Client: The target is a pectinesterase inhibitor domain-containing protein from Acorus.

Target sequence: MTTPPPTLTLLLLCLSISAATATDDNLIKDTCAKTQYPKTCVSALSAYPNGSATDVAGLASIALSIAADNAAATSTHISKLLQSTSTTADPAIEQALQDCSDEYGDAVDQLEDSLAALDSDAYGDVNAWVAAAMTDSDTCEQAFADAGKVSVLGDRSGGFKELCSIALSIVSFWGDLVL

Starting binder: SREARKELLEALRAAMDAFMERKGGEASDSTRRKYQVLRRQLESADLDNKNEVFELSAAAIAFLRL

Computed backbone of the complex, before any changes:
Amino acid sequence: MTTPPPTLTLLLLCLSISAATATDDNLIKDTCAKTQYPKTCVSALSAYPNGSATDVAGLASIALSIAADNAAATSTHISKLLQSTSTTADPAIEQALQDCSDEYGDAVDQLEDSLAALDSDAYGDVNAWVAAAMTDSDTCEQAFADAGKVSVLGDRSGGFKELCSIALSIVSFWGDLVL
Amino acid sequence: SREARKELLEALRAAMDAFMERKGGEASDSTRRKYQVLRRQLESADLDNKNEVFELSAAAIAFLRL
Repeated sequence: MTTPPPTLTLLLLCLSISAATATDDNLIKDTCAKTQYPKTCVSALSAYPNGSATDVAGLASIALSIAADNAAATSTHISKLLQSTSTTADPAIEQALQDCSDEYGDAVDQLEDSLAALDSDAYGDVNAWVAAAMTDSDTCEQAFADAGKVSVLGDRSGGFKELCSIALSIVSFWGDLVL
Repeated sequence: SREARKELLEALRAAMDAFMERKGGEASDSTRRKYQVLRRQLESADLDNKNEVFELSAAAIAFLRL
């Protein structure tokens, strides 16, 4: 009786699991072509380490997760800047950072709510929450502008808004397919 | 149509103005900051940019749910 050794059986299972978790490059490219930022979309979805997708709905979930991770990283960065003596030496910069902390906190919450809404097929709510997060990023940058200061957050608002726009486009495309 | 998009953004801007009037002094600083930014964006939107109009409309709808 020729049964495969246990290590070969485990290896075949591992290979099968790995192949099943890979996201199809054509699915990514075709979906990203629907967005305003196809190159950013392909790069972000292809590099995402914590998931895979077999359909457009899975890509929408990954896109929302990427945007949420980006907002959370910016929120953490703001917290570090608020503990820095060099950035808080200017009271106007400190106040704008405090305002930005509020706005990116809202953005993280809104993107988490958007993921829950996607799971419930509530696409209008997804669109509203993602768009609200984009407003929060713009509102943060306006706090620097209103103070007459150059933002200390660099290009983060632009990058974040591109990710949000990508997610909106993918969710809208998926909604059109199922409706 | 471009005219329908113009009317939509004008209606949303008016609804946001009425929302802020009803809130009065009870609106948070964050809500006031978001209002000022979004209202300006609705006023200055490129009506030929359909993605911008869609994104701003969704943001205005989210604002009105606050």

Consultant: All structures and binding changes discussed here are computed, not measured.

Client: The binder's Ala62 rests against target Ala128. Is Ala62Glu beneficial, detrimental or neutral?

Consultant: Strongly detrimental, in the prediction. Glu62 also reaches target Trp129 and Ala132, and salt bridges on the binder's other contact helix rearrange. A bulky, charged side chain probably fits poorly on this nonpolar patch.

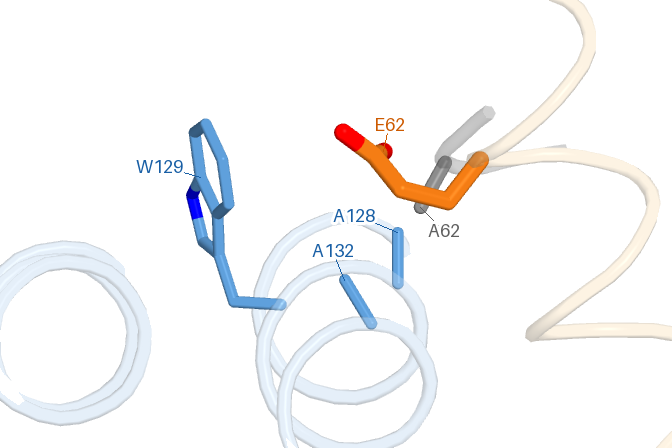
Ala62Glu beside target Ala128, Trp129 and Ala132, with the old side chain gray, the new orange and target residues blue. Throughout, dashed lines are the polar contacts of just the one model drawn; the text follows the consensus of the predictions, so the two can differ.

Client: Binder Arg33 forms salt bridges with target Asp99, Asp102 and Glu103 and lies against Thr139. Does Arg33His make a better binder?

Consultant: No, a far poorer one is predicted, with no reliable placement on the target. Shorter and mostly uncharged, histidine probably cannot satisfy that acidic cluster.

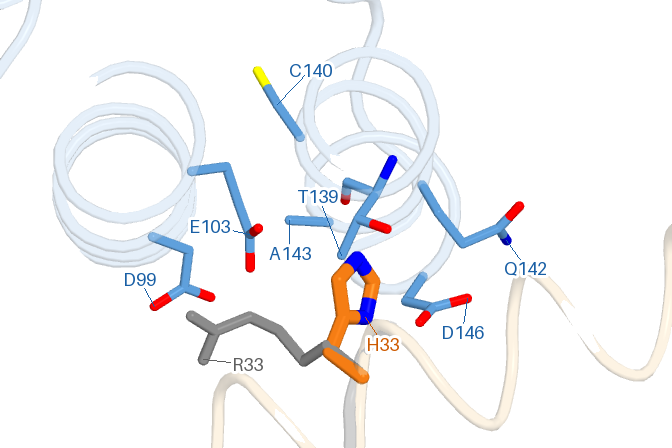
Arg33His, overlaid on the earlier pose, near target Asp99, Glu103 and Thr139.

Client: Binder Val37 sits against target Asp138, Thr139 and Gln142, while Leu38 grazes Thr135. Is Val37Gln + Leu38Ser deleterious?

Consultant: Yes, severely, as modelled. Gln37 keeps the same neighbors, but Ser38 has no stable contact, and binder Arg40 and Glu55 lose hydrogen bonds. Reduced nonpolar surface may be responsible, though neither swap can be singled out.

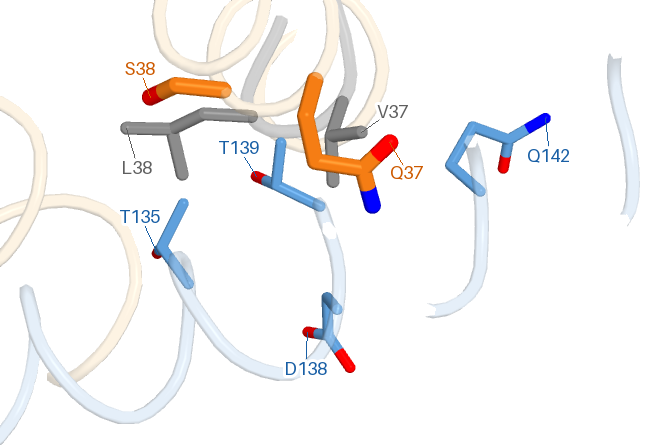
Val37Gln + Leu38Ser beside target Thr135, Asp138, Thr139 and Gln142.

Client: Binder Glu55 lies along target Met134 and Leu168 and hydrogen-bonds to Ser165. Does Glu55His improve binding?

Consultant: No, predicted binding declines. His55 retains only Leu168, and binder Asn51 and Phe54 lose contacts too. The rigid ring may fit less well than a flexible chain.

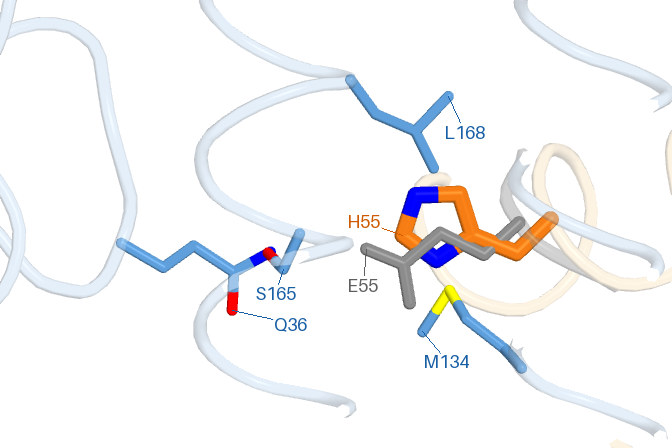
Glu55His near target Met134, Ser165 and Leu168.

Client: Binder Ala59 touches target Ala131. Does Ala59Ser enhance binding?

Consultant: No, computed binding is essentially unaltered. Ser59 adds hydrogen bonds to target Thr135 and the Ala131 backbone, while binder Phe54 loses target Leu168. The new bonds may merely replace those the hydroxyl would make with water.

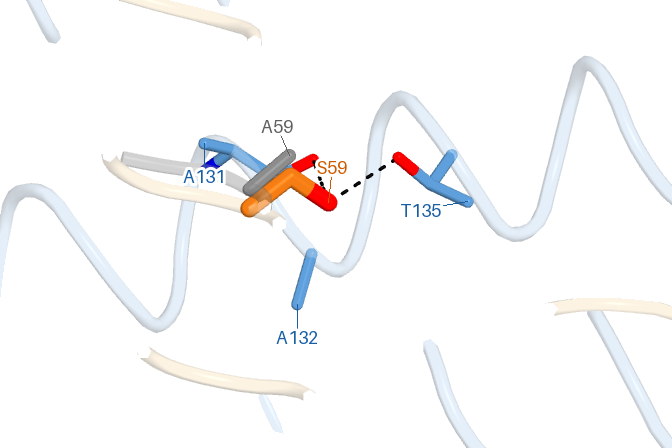
Ala59Ser beside target Ala131 and Thr135.

Client: Binder Gln41 hydrogen-bonds to target Asp138. How would you label Gln41Arg?

Consultant: Detrimental, by prediction, even though Arg41 forms a salt bridge with Asp138. The contacts don't explain the decline.

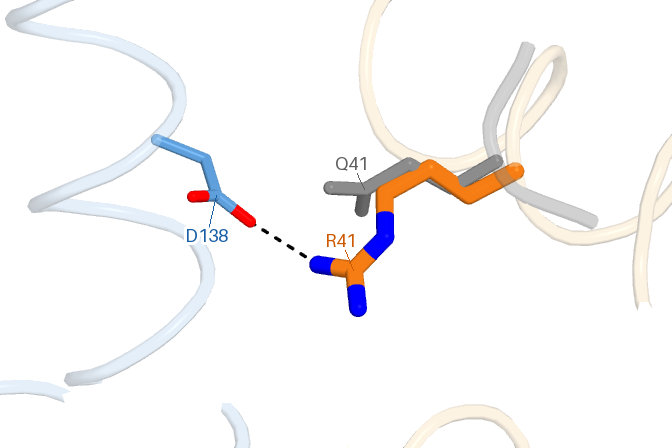
Gln41Arg beside target Asp138.

Client: Binder Lys34 pairs with target Glu103, Asp106 and Asp136, and Arg65 with target Asp125. Is Lys34Tyr + Arg65Gly a better binder?

Consultant: No, it is expected to be much poorer, and its position on the target is uncertain. Both swaps remove positive charges facing acids, and glycine can weaken a helix, so either could contribute.

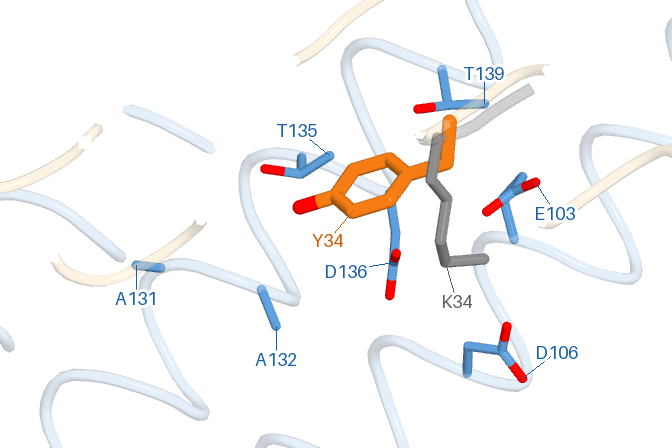
Lys34Tyr, overlaid on the earlier pose, near target Glu103, Asp106 and Asp136.

Client: Is Glu55Leu deleterious, given the glutamate's contacts with target Met134, Ser165 and Leu168?

Consultant: No, it is predicted to be neutral. Leu55 gives up the Ser165 hydrogen bond but, unlike histidine, keeps both Met134 and Leu168. Covering this hydrophobic patch seems to matter more than carrying a charge.

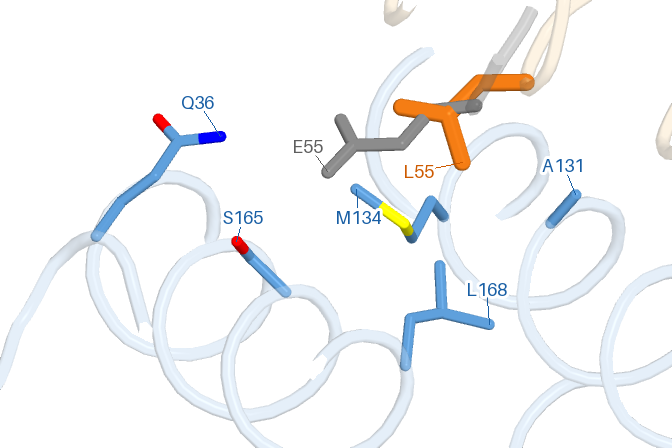
Glu55Leu beside target Met134, Ser165 and Leu168.

Client: Does Lys34Leu + Leu38Ala improve binding? It replaces the lysine among the target's acids and the leucine brushing target Thr135.

Consultant: No, modelled binding declines sharply, and no dependable arrangement of the complex emerges. Losing the lysine's salt bridges is a plausible cause, but Lys34 is never changed alone.

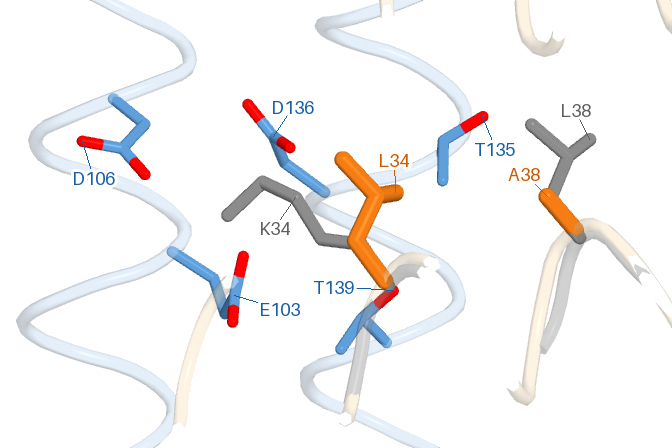
Lys34Leu + Leu38Ala, overlaid on the earlier pose, near target Glu103, Thr135 and Asp136.

Client: Glu55Asp shortens the side chain lying on target Met134 and Leu168. Does it enhance binding?

Consultant: No, it greatly reduces predicted binding. Asp55 only skims target Ala131, Met134 and Leu168 and lacks the Ser165 hydrogen bond. With the charge unchanged, this suggests the position needs reach and nonpolar surface.

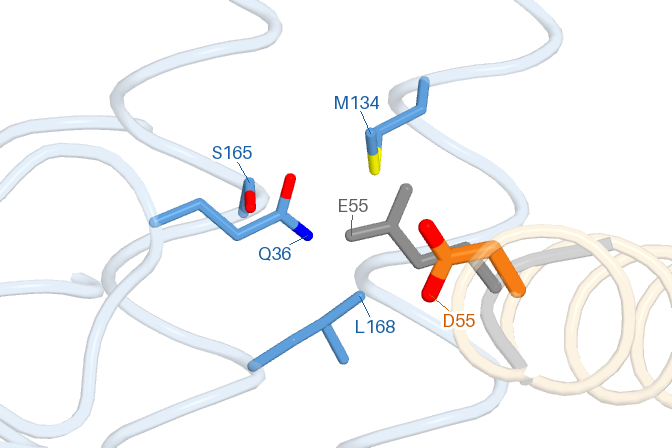
Glu55Asp near target Met134, Ser165 and Leu168.

Client: Binder Arg33 engages the acids around target Asp99, and Arg40 hydrogen-bonds to target Gln142. Which label fits Arg33Lys + Arg40Gln?

Consultant: Heavily detrimental, as computed. Lys33 bridges only to Asp99, and Gln40 has no lasting contact. Arginine's broad charged tip may span several acids better than lysine's, although Arg40Gln could share the blame.

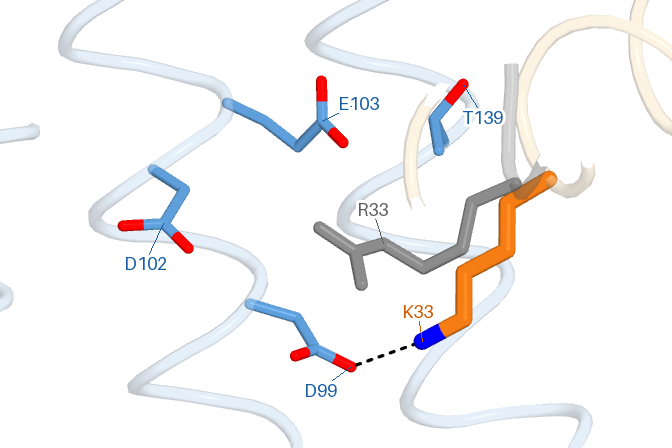
Arg33Lys near target Asp99, Asp102 and Glu103.

Client: Binder Asn51 touches Gln36 in a target loop. Is the Asn51Phe variant a better binder?

Consultant: Yes, it is predicted to be better, and it becomes the working design. Phe51 covers target Thr35 as well as Gln36, and binder Glu55 gains a hydrogen bond to that same Gln36. The ring probably buries more of the loop's surface.

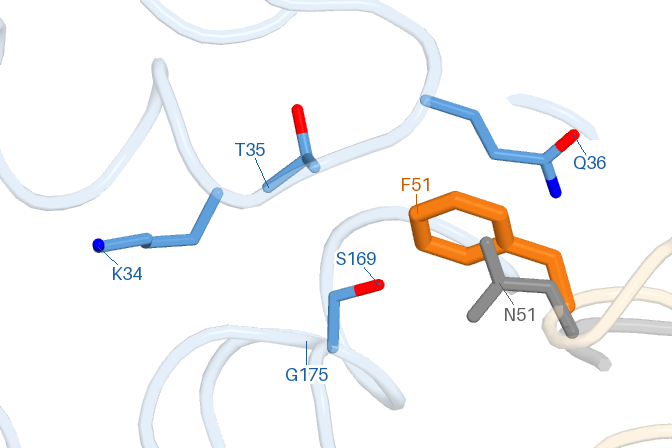
Asn51Phe beside target Thr35 and Gln36.

Client: Binder Ala58 meets target Asn127. Is Ala58Phe deleterious to the working design?

Consultant: No, it is modelled as neutral and is not adopted here. Phe58 spreads over target Gly124, Asn127 and Ala128. There appears to be room for a ring, but the extra contact brings no clear gain.

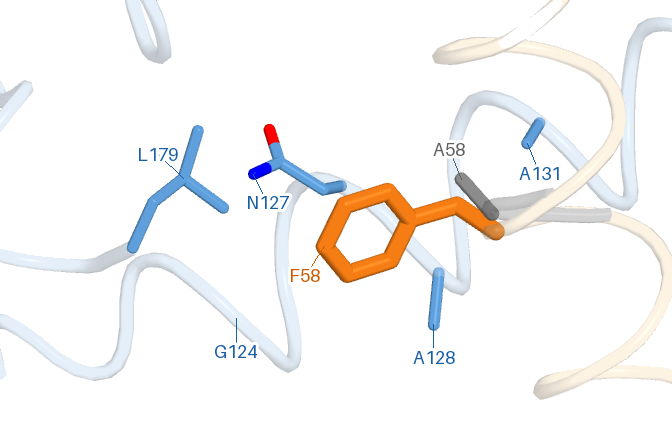
Ala58Phe beside target Gly124, Asn127 and Ala128.

Client: Binder Val37 contacts target Asp138, Thr139 and Gln142, while Glu55 now touches target Gln36, Met134, Ser165 and Leu168. Does Val37Ile + Glu55Asp improve binding?

Consultant: No, expected binding falls steeply. Ile37 keeps valine's neighbors, whereas Asp55 holds Ser165 and Leu168 but loses Gln36 and Met134. Given its earlier result alone, aspartate is the likelier cause.

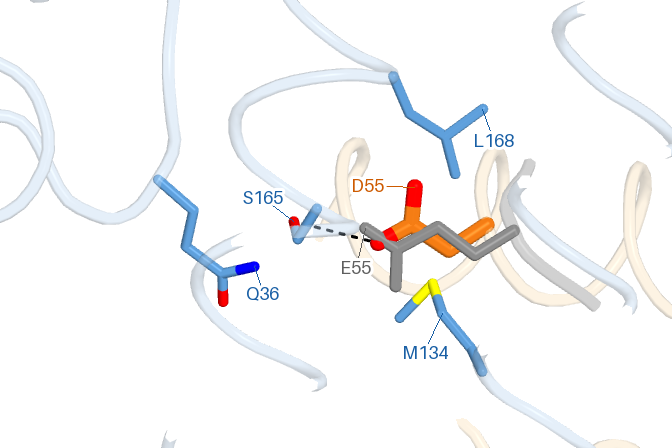
Glu55Asp near target Gln36, Met134, Ser165 and Leu168.

Client: In the working design, Arg33 pairs with target Asp99 and Glu103, and Gln41 bonds to target Asp138. Does Arg33Gln + Gln41His enhance binding?

Consultant: No, it reduces predicted binding. Gln33 makes only glancing contact, His41 touches Asp138 without the hydrogen bond, and binder Ser30 loses its bond to target Glu103. Weaker polar pairing probably explains it, though the swaps cannot be separated.

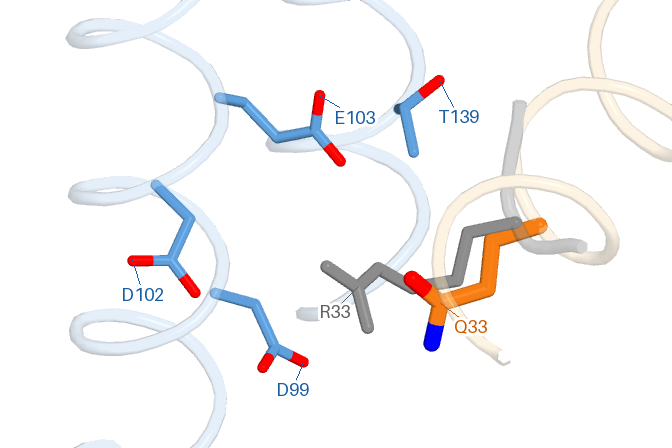
Arg33Gln near target Asp99, Glu103 and Thr139.

Client: Binder Val37 nestles against target Asp138, Thr139 and Gln142. Is Val37Trp beneficial, detrimental or neutral?

Consultant: The prediction is markedly detrimental. Trp37 trades Thr139 for Thr135, binder Ser30 loses its hydrogen bond, and Arg33 loses target Asp99. The large ring probably pushes its helix out of position.

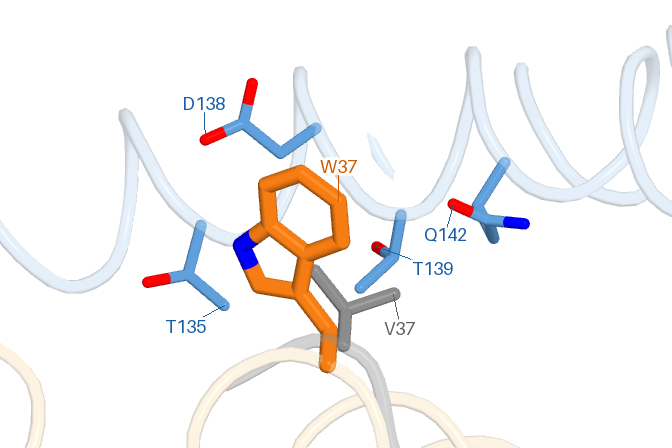
Val37Trp beside target Thr135, Asp138, Thr139 and Gln142.

Client: Binder Asp29 has no consistent target contact, and Ala58 touches target Asn127. Does Asp29Gln + Ala58Phe make a better binder?

Consultant: Yes, a better one is predicted, and both swaps are kept. Gln29 lightly touches target Asp99, and Phe58 again covers Gly124, Asn127 and Ala128. Since Ala58Phe alone is neutral, the gain seems to need Asp29Gln, by itself or together with the ring. Removing a negative charge near the target's acids may ease repulsion.

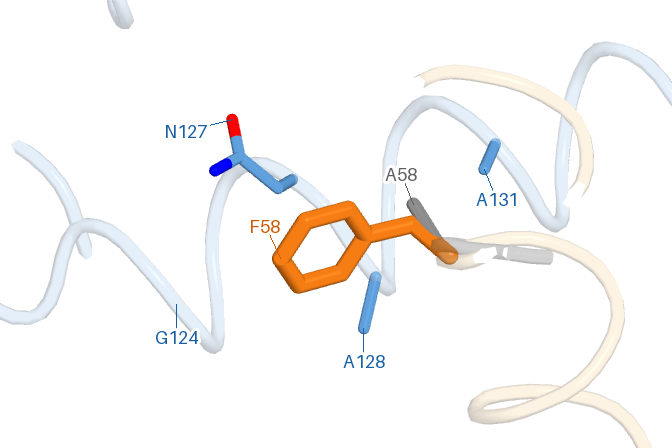
Ala58Phe beside target Gly124, Asn127, Ala128 and Ala131.

Client: Which design is best overall?

Consultant: The one carrying Asp29Gln + Asn51Phe + Ala58Phe. It is predicted to bind far better than the starting binder, with a confidently modelled interface.

Final sequence: SREARKELLEALRAAMDAFMERKGGEASQSTRRKYQVLRRQLESADLDNKFEVFELSFAAIAFLRL

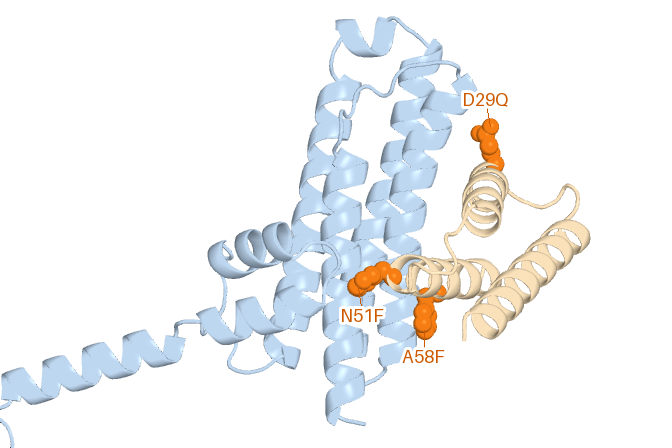
The final complex, with the target pale blue, the binder pale orange and the changed side chains as orange spheres.

Client: What does this target want from a binder?

Consultant: On one binder helix, the predictions favor positive charge facing the target's acids: Arg33 toward Asp99 and, in the final model, Asp146, and probably Lys34 toward Glu103 and Asp136. They also favor compact Val37, Gln41 bonding to target Asp138, and apparently an uncharged residue at 29.

On the other helix, they favor Phe51 against the target's Thr35 and Gln36, glutamate or leucine at 55 reaching target Leu168, and small Ala62. Phenylalanine fits at 58, and serine is tolerated at 59.

They argue against removing the basic residues at 33 and 34, and against tryptophan at 37, arginine at 41, aspartate or histidine at 55, and glutamate at 62. An added hydrogen bond or salt bridge does not by itself assure better predicted binding.